Minibinder designs against the probable endolytic peptidoglycan transglycosylase RlpA

The binder covered a surface of Rubrobacteraceae RlpA made up of a short helix, neighbouring strands and glycine-rich loops, with aromatic side chains exposed among a few charged ones. All structures and outcomes here were computed, and none was measured.

Target sequence: MVAGLMVFSLAAFSNEAQAEPVVASWYGPGFEGALTASGEPFNPYAYTAAHPYLPFGTQLQVCYQGCVVVTVNDRGPFVGGRGLDLSQAAAQAIGLTGPGVAVVDAQVVGQQPYAATY

Starting binder, 65 residues: QPLSAPFDKEPTVLQLAKYLFHKEHDIPDEEPQKKALKKAEKMYKKFKKLIKQGYSPNEAVELAQ

This is the structural model for those sequences.
């Protein structure tokens, strides 16, 4: 009996990066044009997010009552217990605007090649 | 102890505005956010002076409010 071939061809690490629950809030009305931590002007109508540490250009799928893909271009939130702060458009897309703060699922789904700005 | 601002680097004006806004509000309204941004602009000037005096970023944020 020979071949204990390893069957774990787990390229089944689908590498969807684990969706994780995170407390999310949102920001936007009145902040348009103020510079985010990446240096981009904040655009409340773009699908963007603030994250405490993910690299700028990281793309997250965020799901609550709907799903949206956002690009990390800012830092924060700076309120304990929260891990994500969405643009107004992203919050609208997932139904977060009414609740204001909720637990959402966030999953890294990509990176933009130009996120290497310090 | 209340949550303090987790600034280990110099914050931007927008980061200060979000910090001030989120301390008091869960639902973003335009006028409170505009007020928070104006306050953050004034606070940023004080913050820069305090950093030059040797305060840490978190101490400077508390004192500049």
């Amino acid at each position: 009996m020979v071949a204990g071939l390893m069957v774990f061809s787990l390229a089944a690490f689908s590498n969807e990066a684990q969706a994780e629950p995170v407390v999310a809030s949102w920001y936007g009305p009145g902040f348009e044009g103020a510079l985010t931590a990446s240096g981009e002007p904040f655009n409340p109508y773009a699908y963007t997010a603030a994250h405490p540490y993910l690299p700028f250009g990281t793309q997250l799928q965020v799901c609550y009552q709907g799903c949206v893909v956002v690009t990390v271009n800012d830092r924060g939130p700076f309120v304990g217990g929260r891990g994500l702060d969405l643009s107004q458009a992203a919050a609208q897309a997932i139904g977060l605007t009414g609740p204001g703060v909720a637990v959402v699922d966030a999953q890294v789904v990509g990176q933009q090649p130009y996120a290497a700005t310090y | 102890q209340p949550l303090s601002a987790p600034f280990d680097k110099e914050p931007t004006v927008l980061q200060l505005a979000k910090y001030l806004f989120h301390k008091e509000h869960d639902i973003p309204d335009e006028e409170p956010q505009k007020k928070a941004l104006k306050k953050a602009e004034k606070m940023y000037k004080k913050f820069k002076k305090l950093i030059k005096q040797g305060y840490s970023p978190n101490e400077a944020v508390e004192l500049a409010q």

At the start, the binder's Leu14, Ala17 and Lys18 in helix 1, with Gln33 and Leu37 in helix 2, surrounded target Phe31. Binder Pro6, Phe7, Gln15 and Tyr19 lay against target Phe78, and the loop between the helices reached target Trp26, Arg82 and Val101. Each design was built on the current lead, the best so far, and compared with it.

1. Four mutations came together: phenylalanine 21 to tyrosine and histidine 22 to aspartate in helix 1, and glutamate 30 to proline and proline 32 to lysine in helix 2. The set was predicted to be advantageous and became the current lead. Tyr21 rested on target Phe31, which the phenylalanine had only grazed. Pro30 kept the contact with target Pro29, and position 32 stayed off the interface. Asp22 gave up the histidine's hydrogen bonds to target Arg82 and Asp85, and the pose shifted. No single mutation could be credited.

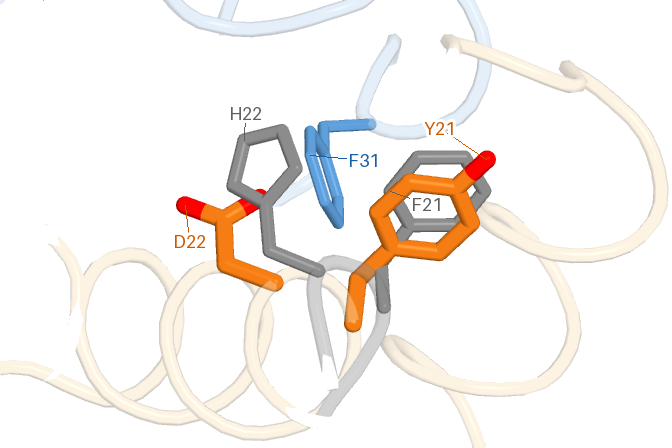
Histidine 22 to aspartate and phenylalanine 21 to tyrosine near target Phe31, with the old binder laid onto the new pose, old side chains gray, new ones orange and the target blue. Throughout, dashed lines are the polar contacts of just the one model drawn; the text goes by what most predictions agree on, which may be fewer bonds.

2. Mutating leucine 14 to threonine in helix 1 gave an expected weaker binder, and the lead stood. Leucine had touched target Tyr27, Phe31 and Ala34. In a shifted pose, threonine kept Ala34 and hydrogen-bonded to the backbone of target Leu35. That bond probably did not repay the lost nonpolar contact with the rings.

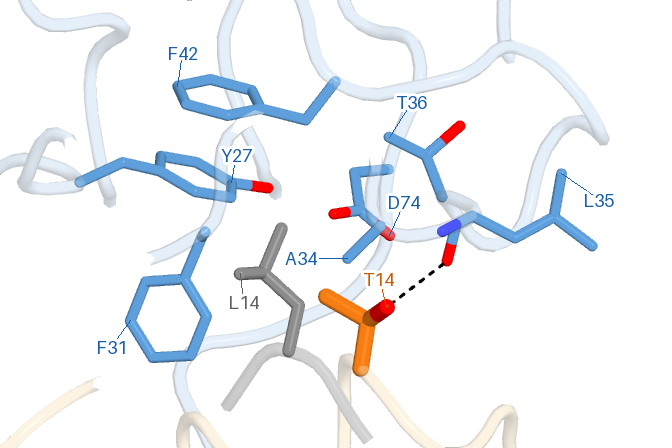
Leucine 14 to threonine among target Tyr27, Phe31, Ala34 and Leu35.

3. With tyrosine 44 to leucine in helix 2, the design was much more likely to bind, by the model, and became the current lead. Neither residue made lasting contact with the target. The pose shifted, however, bringing binder Ala5 against target Pro52 and Phe78, and binder Tyr19 against target Val79. The effect was presumably indirect, perhaps through the packing of the binder's own helices.

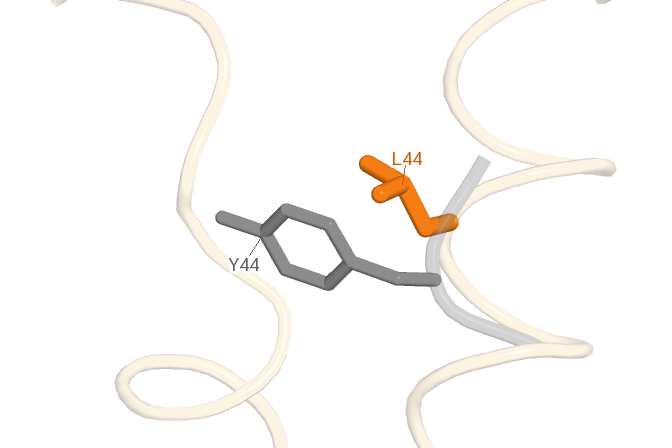
Tyrosine 44 to leucine, with no target residue near enough to draw.

4. Glutamate 10 to asparagine, in the loop before helix 1, was predicted to be advantageous and was carried forward. Position 10 had no stable target partner before or after. Elsewhere, binder Gln33 gained a hydrogen bond to the backbone of target Tyr27, but the local contacts did not explain the gain.

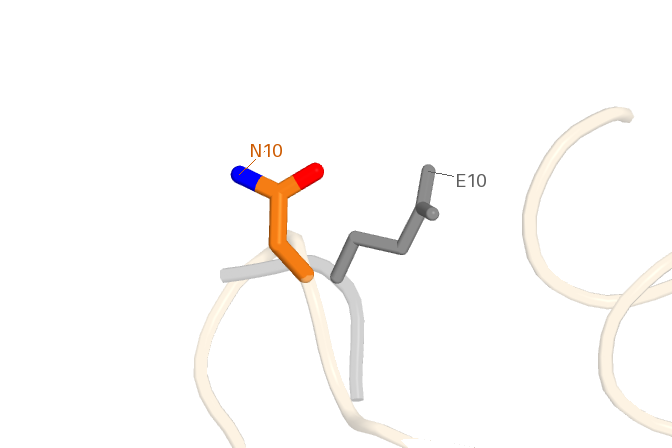
Glutamate 10 to asparagine, with no target residue within drawing range.

5. This design combined serine 4 to tyrosine, aspartate 26 to valine, isoleucine 27 to glycine and glutamine 33 to alanine. It was expected to be a much weaker binder and was set aside. In the lead, Ser4 had tied the N-terminal loop to the backbone of target Phe78, Val79, Gly81 and Arg82, whereas tyrosine found no lasting contact. Val26 could not form the salt bridge that Asp26 made with target Arg82, and Ala33 lost the hydrogen bonds to target Tyr27 and Gly30. These losses together probably outweighed gains such as the backbone bond from Gly27 to target Ser25.

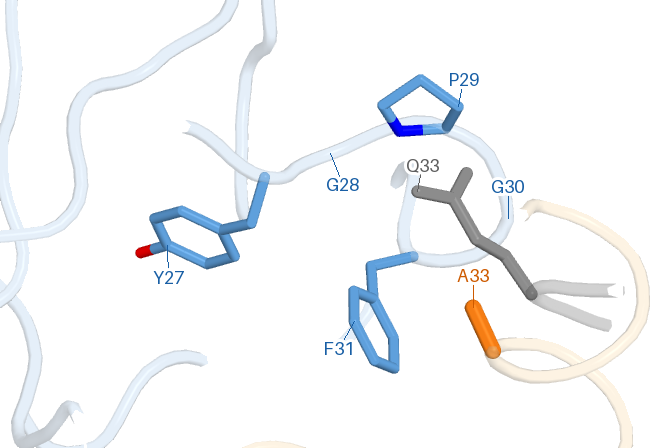
Glutamine 33 to alanine beside target Tyr27, Gly28, Gly30 and Phe31.

6. Serine 4 to glycine and alanine 5 to proline in the N-terminal loop were joined by lysine 32 to glutamate and glutamine 33 to arginine in helix 2. The model found binding far less likely, so the lead was kept. Positions 4 and 5 both let go of target Phe78, while position 32 remained out of contact. Arg33 bonded to the backbone of target Trp26 in place of glutamine's contacts between target Tyr27 and Phe31. Either region could have been responsible.

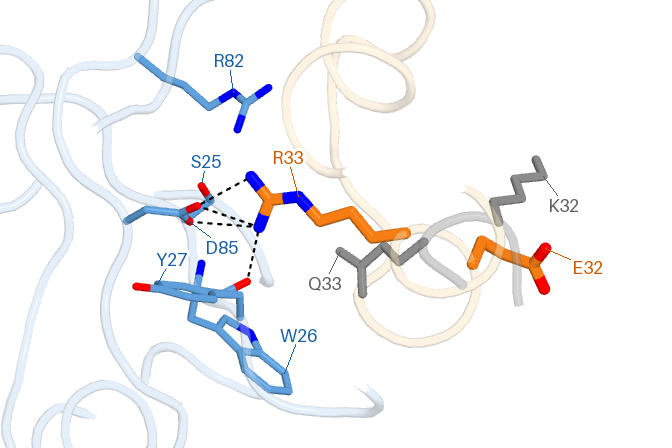
Glutamine 33 to arginine and lysine 32 to glutamate with target Ser25, Trp26, Tyr27, Arg82 and Asp85, the old binder laid onto the new pose.

7. The loops received proline 2 to isoleucine, alanine 5 to leucine, aspartate 26 to methionine and isoleucine 27 to methionine. Together these were predicted to be severely damaging, and none was retained. Ile2 stayed clear of the target, and Leu5 kept target Phe78 but lost Pro52. The methionines lay against target Val101 and Gly100, without the salt bridge to Arg82. Binder Ser4 also lost bonds to target Phe78 and Val79, suggesting that nonpolar bulk was a poor exchange for polar contacts.

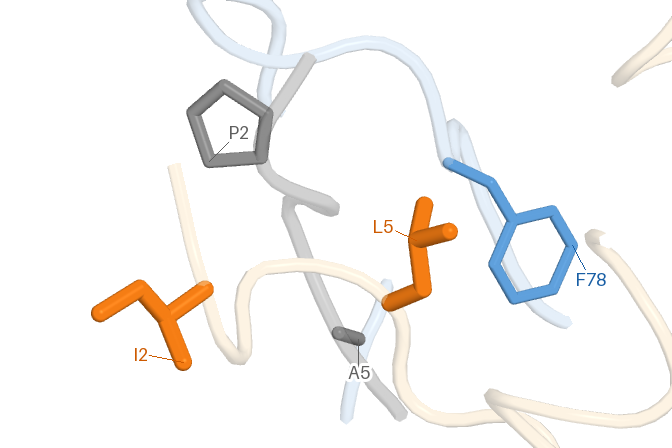
Alanine 5 to leucine and proline 2 to isoleucine near target Phe78, the old binder laid onto the new pose.

8. Glutamine 15 to glutamate in helix 1 made binding much less likely, by the model, and was dropped. Glutamate still touched target Phe78 and also reached Arg75, but binder Ser4 lost its hydrogen bonds to target Phe78, Val79 and Gly81. Since the two side chains are nearly alike in shape, the new charge may have unsettled the pairing of these loops.

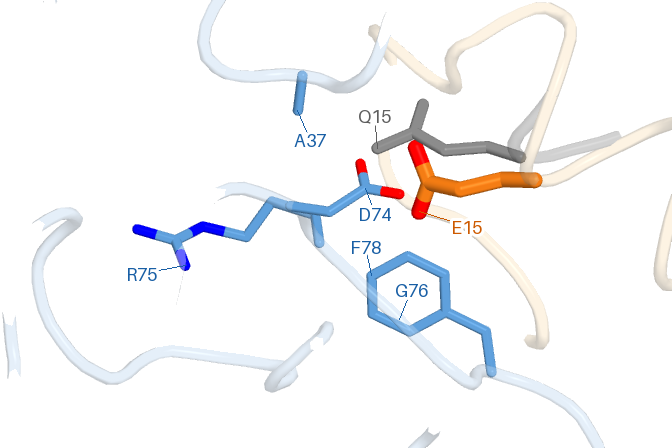
Glutamine 15 to glutamate among target Ala37, Asp74, Arg75 and Phe78.

9. After leucine 14 to phenylalanine in helix 1, a much weaker binder was expected, and leucine stayed. The ring kept the lead's contacts with target Tyr27, Phe31, Ala34, Leu35 and Thr36, and added Phe42. The contacts did not account for the result, although the rigid ring may have fitted the site less well.

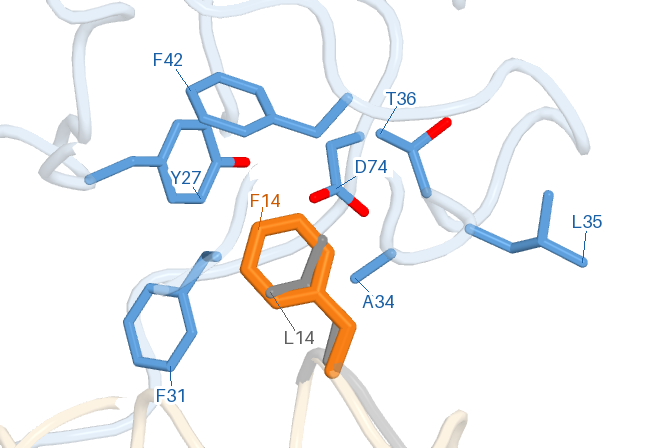
Leucine 14 to phenylalanine among target Tyr27, Phe31, Ala34, Thr36 and Phe42.

10. Aspartate 26 to proline, in the loop between the helices, was predicted to be strongly damaging and was not adopted. Aspartate had paired with target Arg82 and leaned on Val101, while proline only brushed target Ser25, Gly100 and Val101. Both the missing charge and proline's restricted backbone could have contributed.

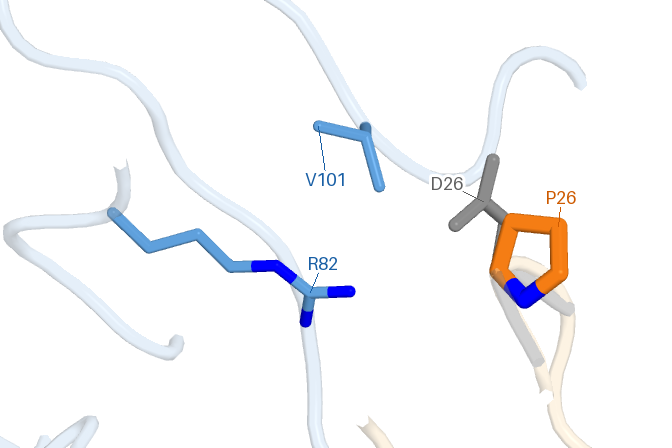
Aspartate 26 to proline beside target Arg82 and Val101.

11. In the same loop, proline 28 to tyrosine left the design far less likely to bind, by the model, and the lead held. Tyrosine kept target Trp26 but exchanged target Gly28 for Gly100, to whose backbone it hydrogen-bonded. Binder Ala17 lost target Phe31, and binder Gln33 lost its bond to target Tyr27. The compact proline may have held the loop in a shape that supported those contacts.

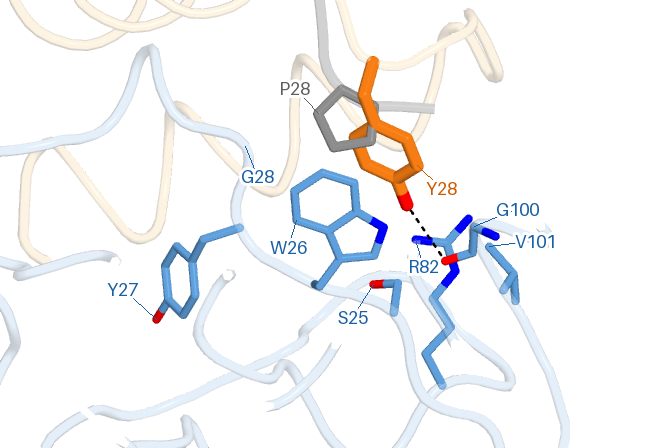
Proline 28 to tyrosine among target Trp26, Tyr27, Gly28 and Gly100.

12. The design with glutamine 33 to leucine in helix 2 was expected to be a much weaker binder and was discarded. Leucine still lay against target Gly28 and Phe31, but its side chain could not hydrogen-bond to the backbone of target Tyr27 and Gly30. This exposed backbone appeared to need a polar partner.

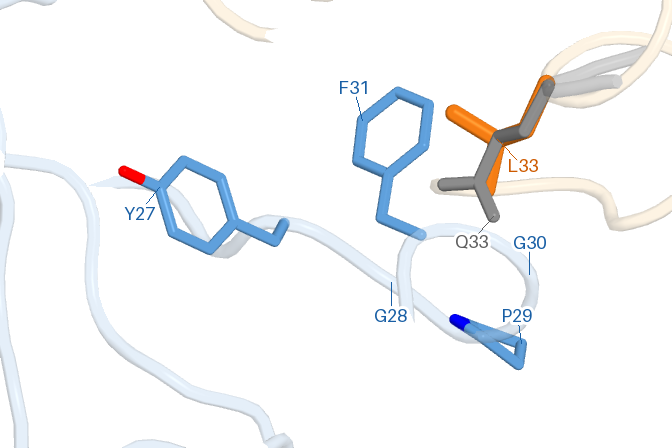
Glutamine 33 to leucine beside target Tyr27, Gly28, Gly30 and Phe31.

13. Proline 6 to methionine in the N-terminal loop was predicted to be highly damaging, leaving the lead unchanged. Both residues merely skimmed target Phe78, yet binder Ser4 lost its hold on target Phe78 and Val79. Proline's stiffness had probably helped to position the serine.

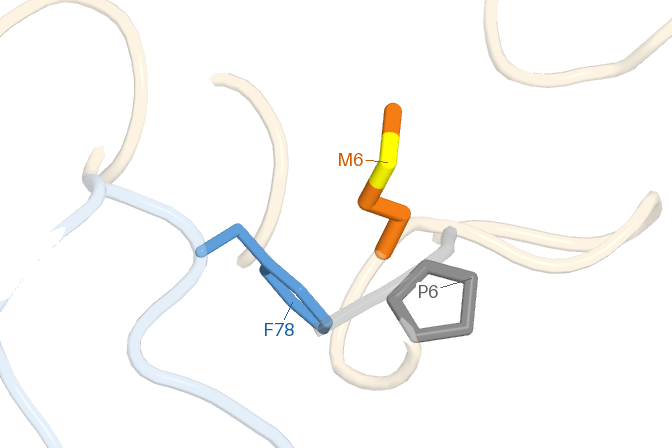
Proline 6 to methionine near target Phe78.

14. With glutamine 33 to phenylalanine in helix 2, the model made binding much less likely, and glutamine was retained. The ring met target Tyr27, Pro29 and Phe31 but offered none of the amide's hydrogen bonds, and binder Ser4 came away from target Phe78. As with leucine, nonpolar contact seemed unable to replace bonds to the backbone.

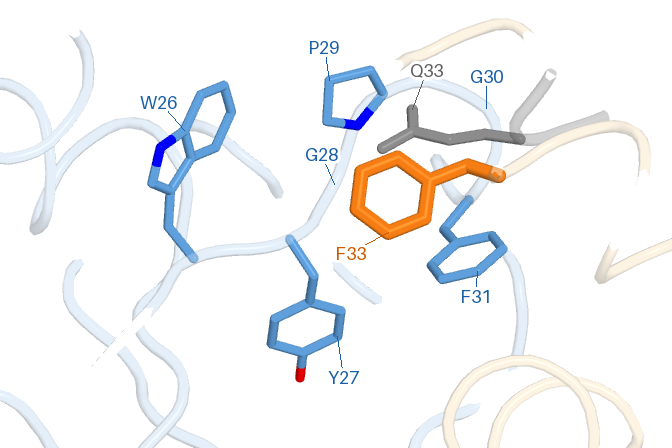
Glutamine 33 to phenylalanine among target Trp26, Tyr27, Pro29 and Phe31.

15. Leucine 14 to isoleucine, proline 28 to alanine, glutamine 33 to phenylalanine and leucine 37 to phenylalanine spanned both helices and their connecting loop. A far weaker binder was expected, and the set was dropped. Ile14 traded target Leu35 for Phe42, Ala28 lost target Gly28, and Phe37 added target Ala34. Phe33 again lacked glutamine's hydrogen bonds. That mutation had been strongly damaging alone in the predictions and may have sufficed here; the effects of the others could not be separated.

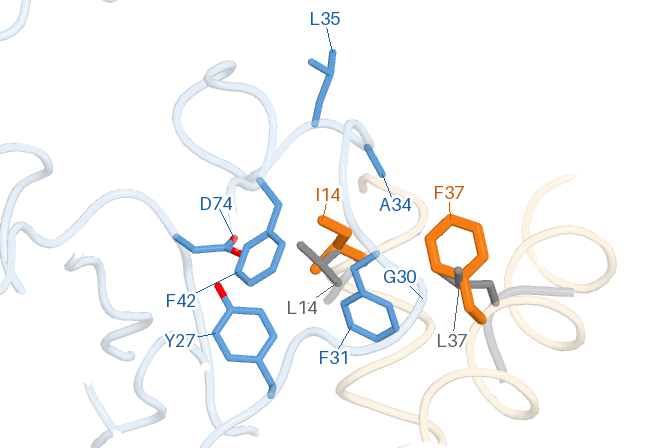
Leucine 14 to isoleucine and leucine 37 to phenylalanine among target Tyr27, Phe31, Ala34 and Phe42.

16. Phenylalanine 7 to leucine in the N-terminal loop was predicted to be very damaging and was not kept. Leucine still reached target Phe78, but binder Ser4 lost its bonds to the backbone of target Phe78, Val79 and Gly81. The larger aromatic side chain may have braced the loop in its bonding position.

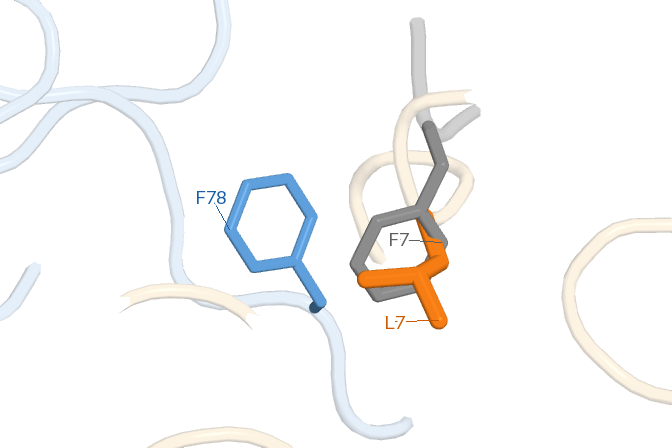
Phenylalanine 7 to leucine beside target Phe78.

The best overall was design 4, expected to be a much stronger binder than the start, with a confidently predicted interface. It carried phenylalanine 21 to tyrosine, histidine 22 to aspartate, glutamate 30 to proline, proline 32 to lysine, tyrosine 44 to leucine and glutamate 10 to asparagine.

Final binder: QPLSAPFDKNPTVLQLAKYLYDKEHDIPDPEKQKKALKKAEKMLKKFKKLIKQGYSPNEAVELAQ

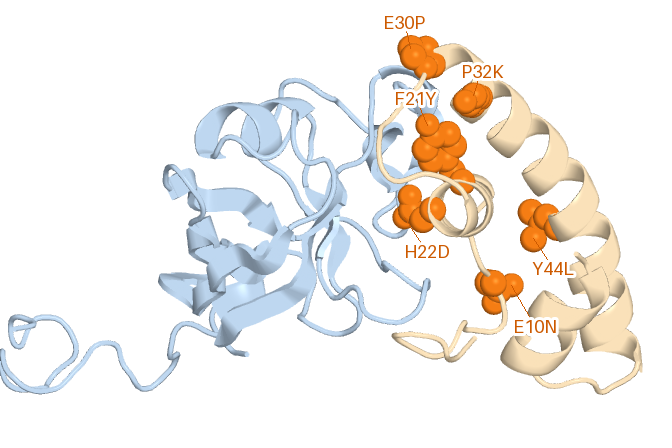
The whole final complex, with the target pale blue, the binder pale orange and side chains that differ from the start as orange spheres.

Against this target, the predictions favored nonpolar cover for Phe31 and Phe78, with hydrogen bonds to the backbone beside each. Around target Phe31, binder Leu14, Ala17, Lys18 and Leu37 supplied the cover, and position 14 preferred leucine to both the small polar threonine and the larger phenylalanine. Binder Gln33 supplied an amide for the adjacent backbone. Around target Phe78, the favored binder had a small hydrogen-bonding Ser4, apparently supported by a rigid Pro6, an aromatic Phe7 and a neutral Gln15. In the binder's connecting loop, the predictions favored an acidic Asp26 facing target Arg82 and a compact Pro28 on target Trp26. Off the interface, they preferred binder Leu44 and Asn10.

The predictions disfavored nonpolar replacements for binder Gln33, a negative charge at position 15, proline at position 26, tyrosine at position 28 and mutations that loosened Ser4. Added bulk often reached new target residues while still lowering the predicted likelihood of binding.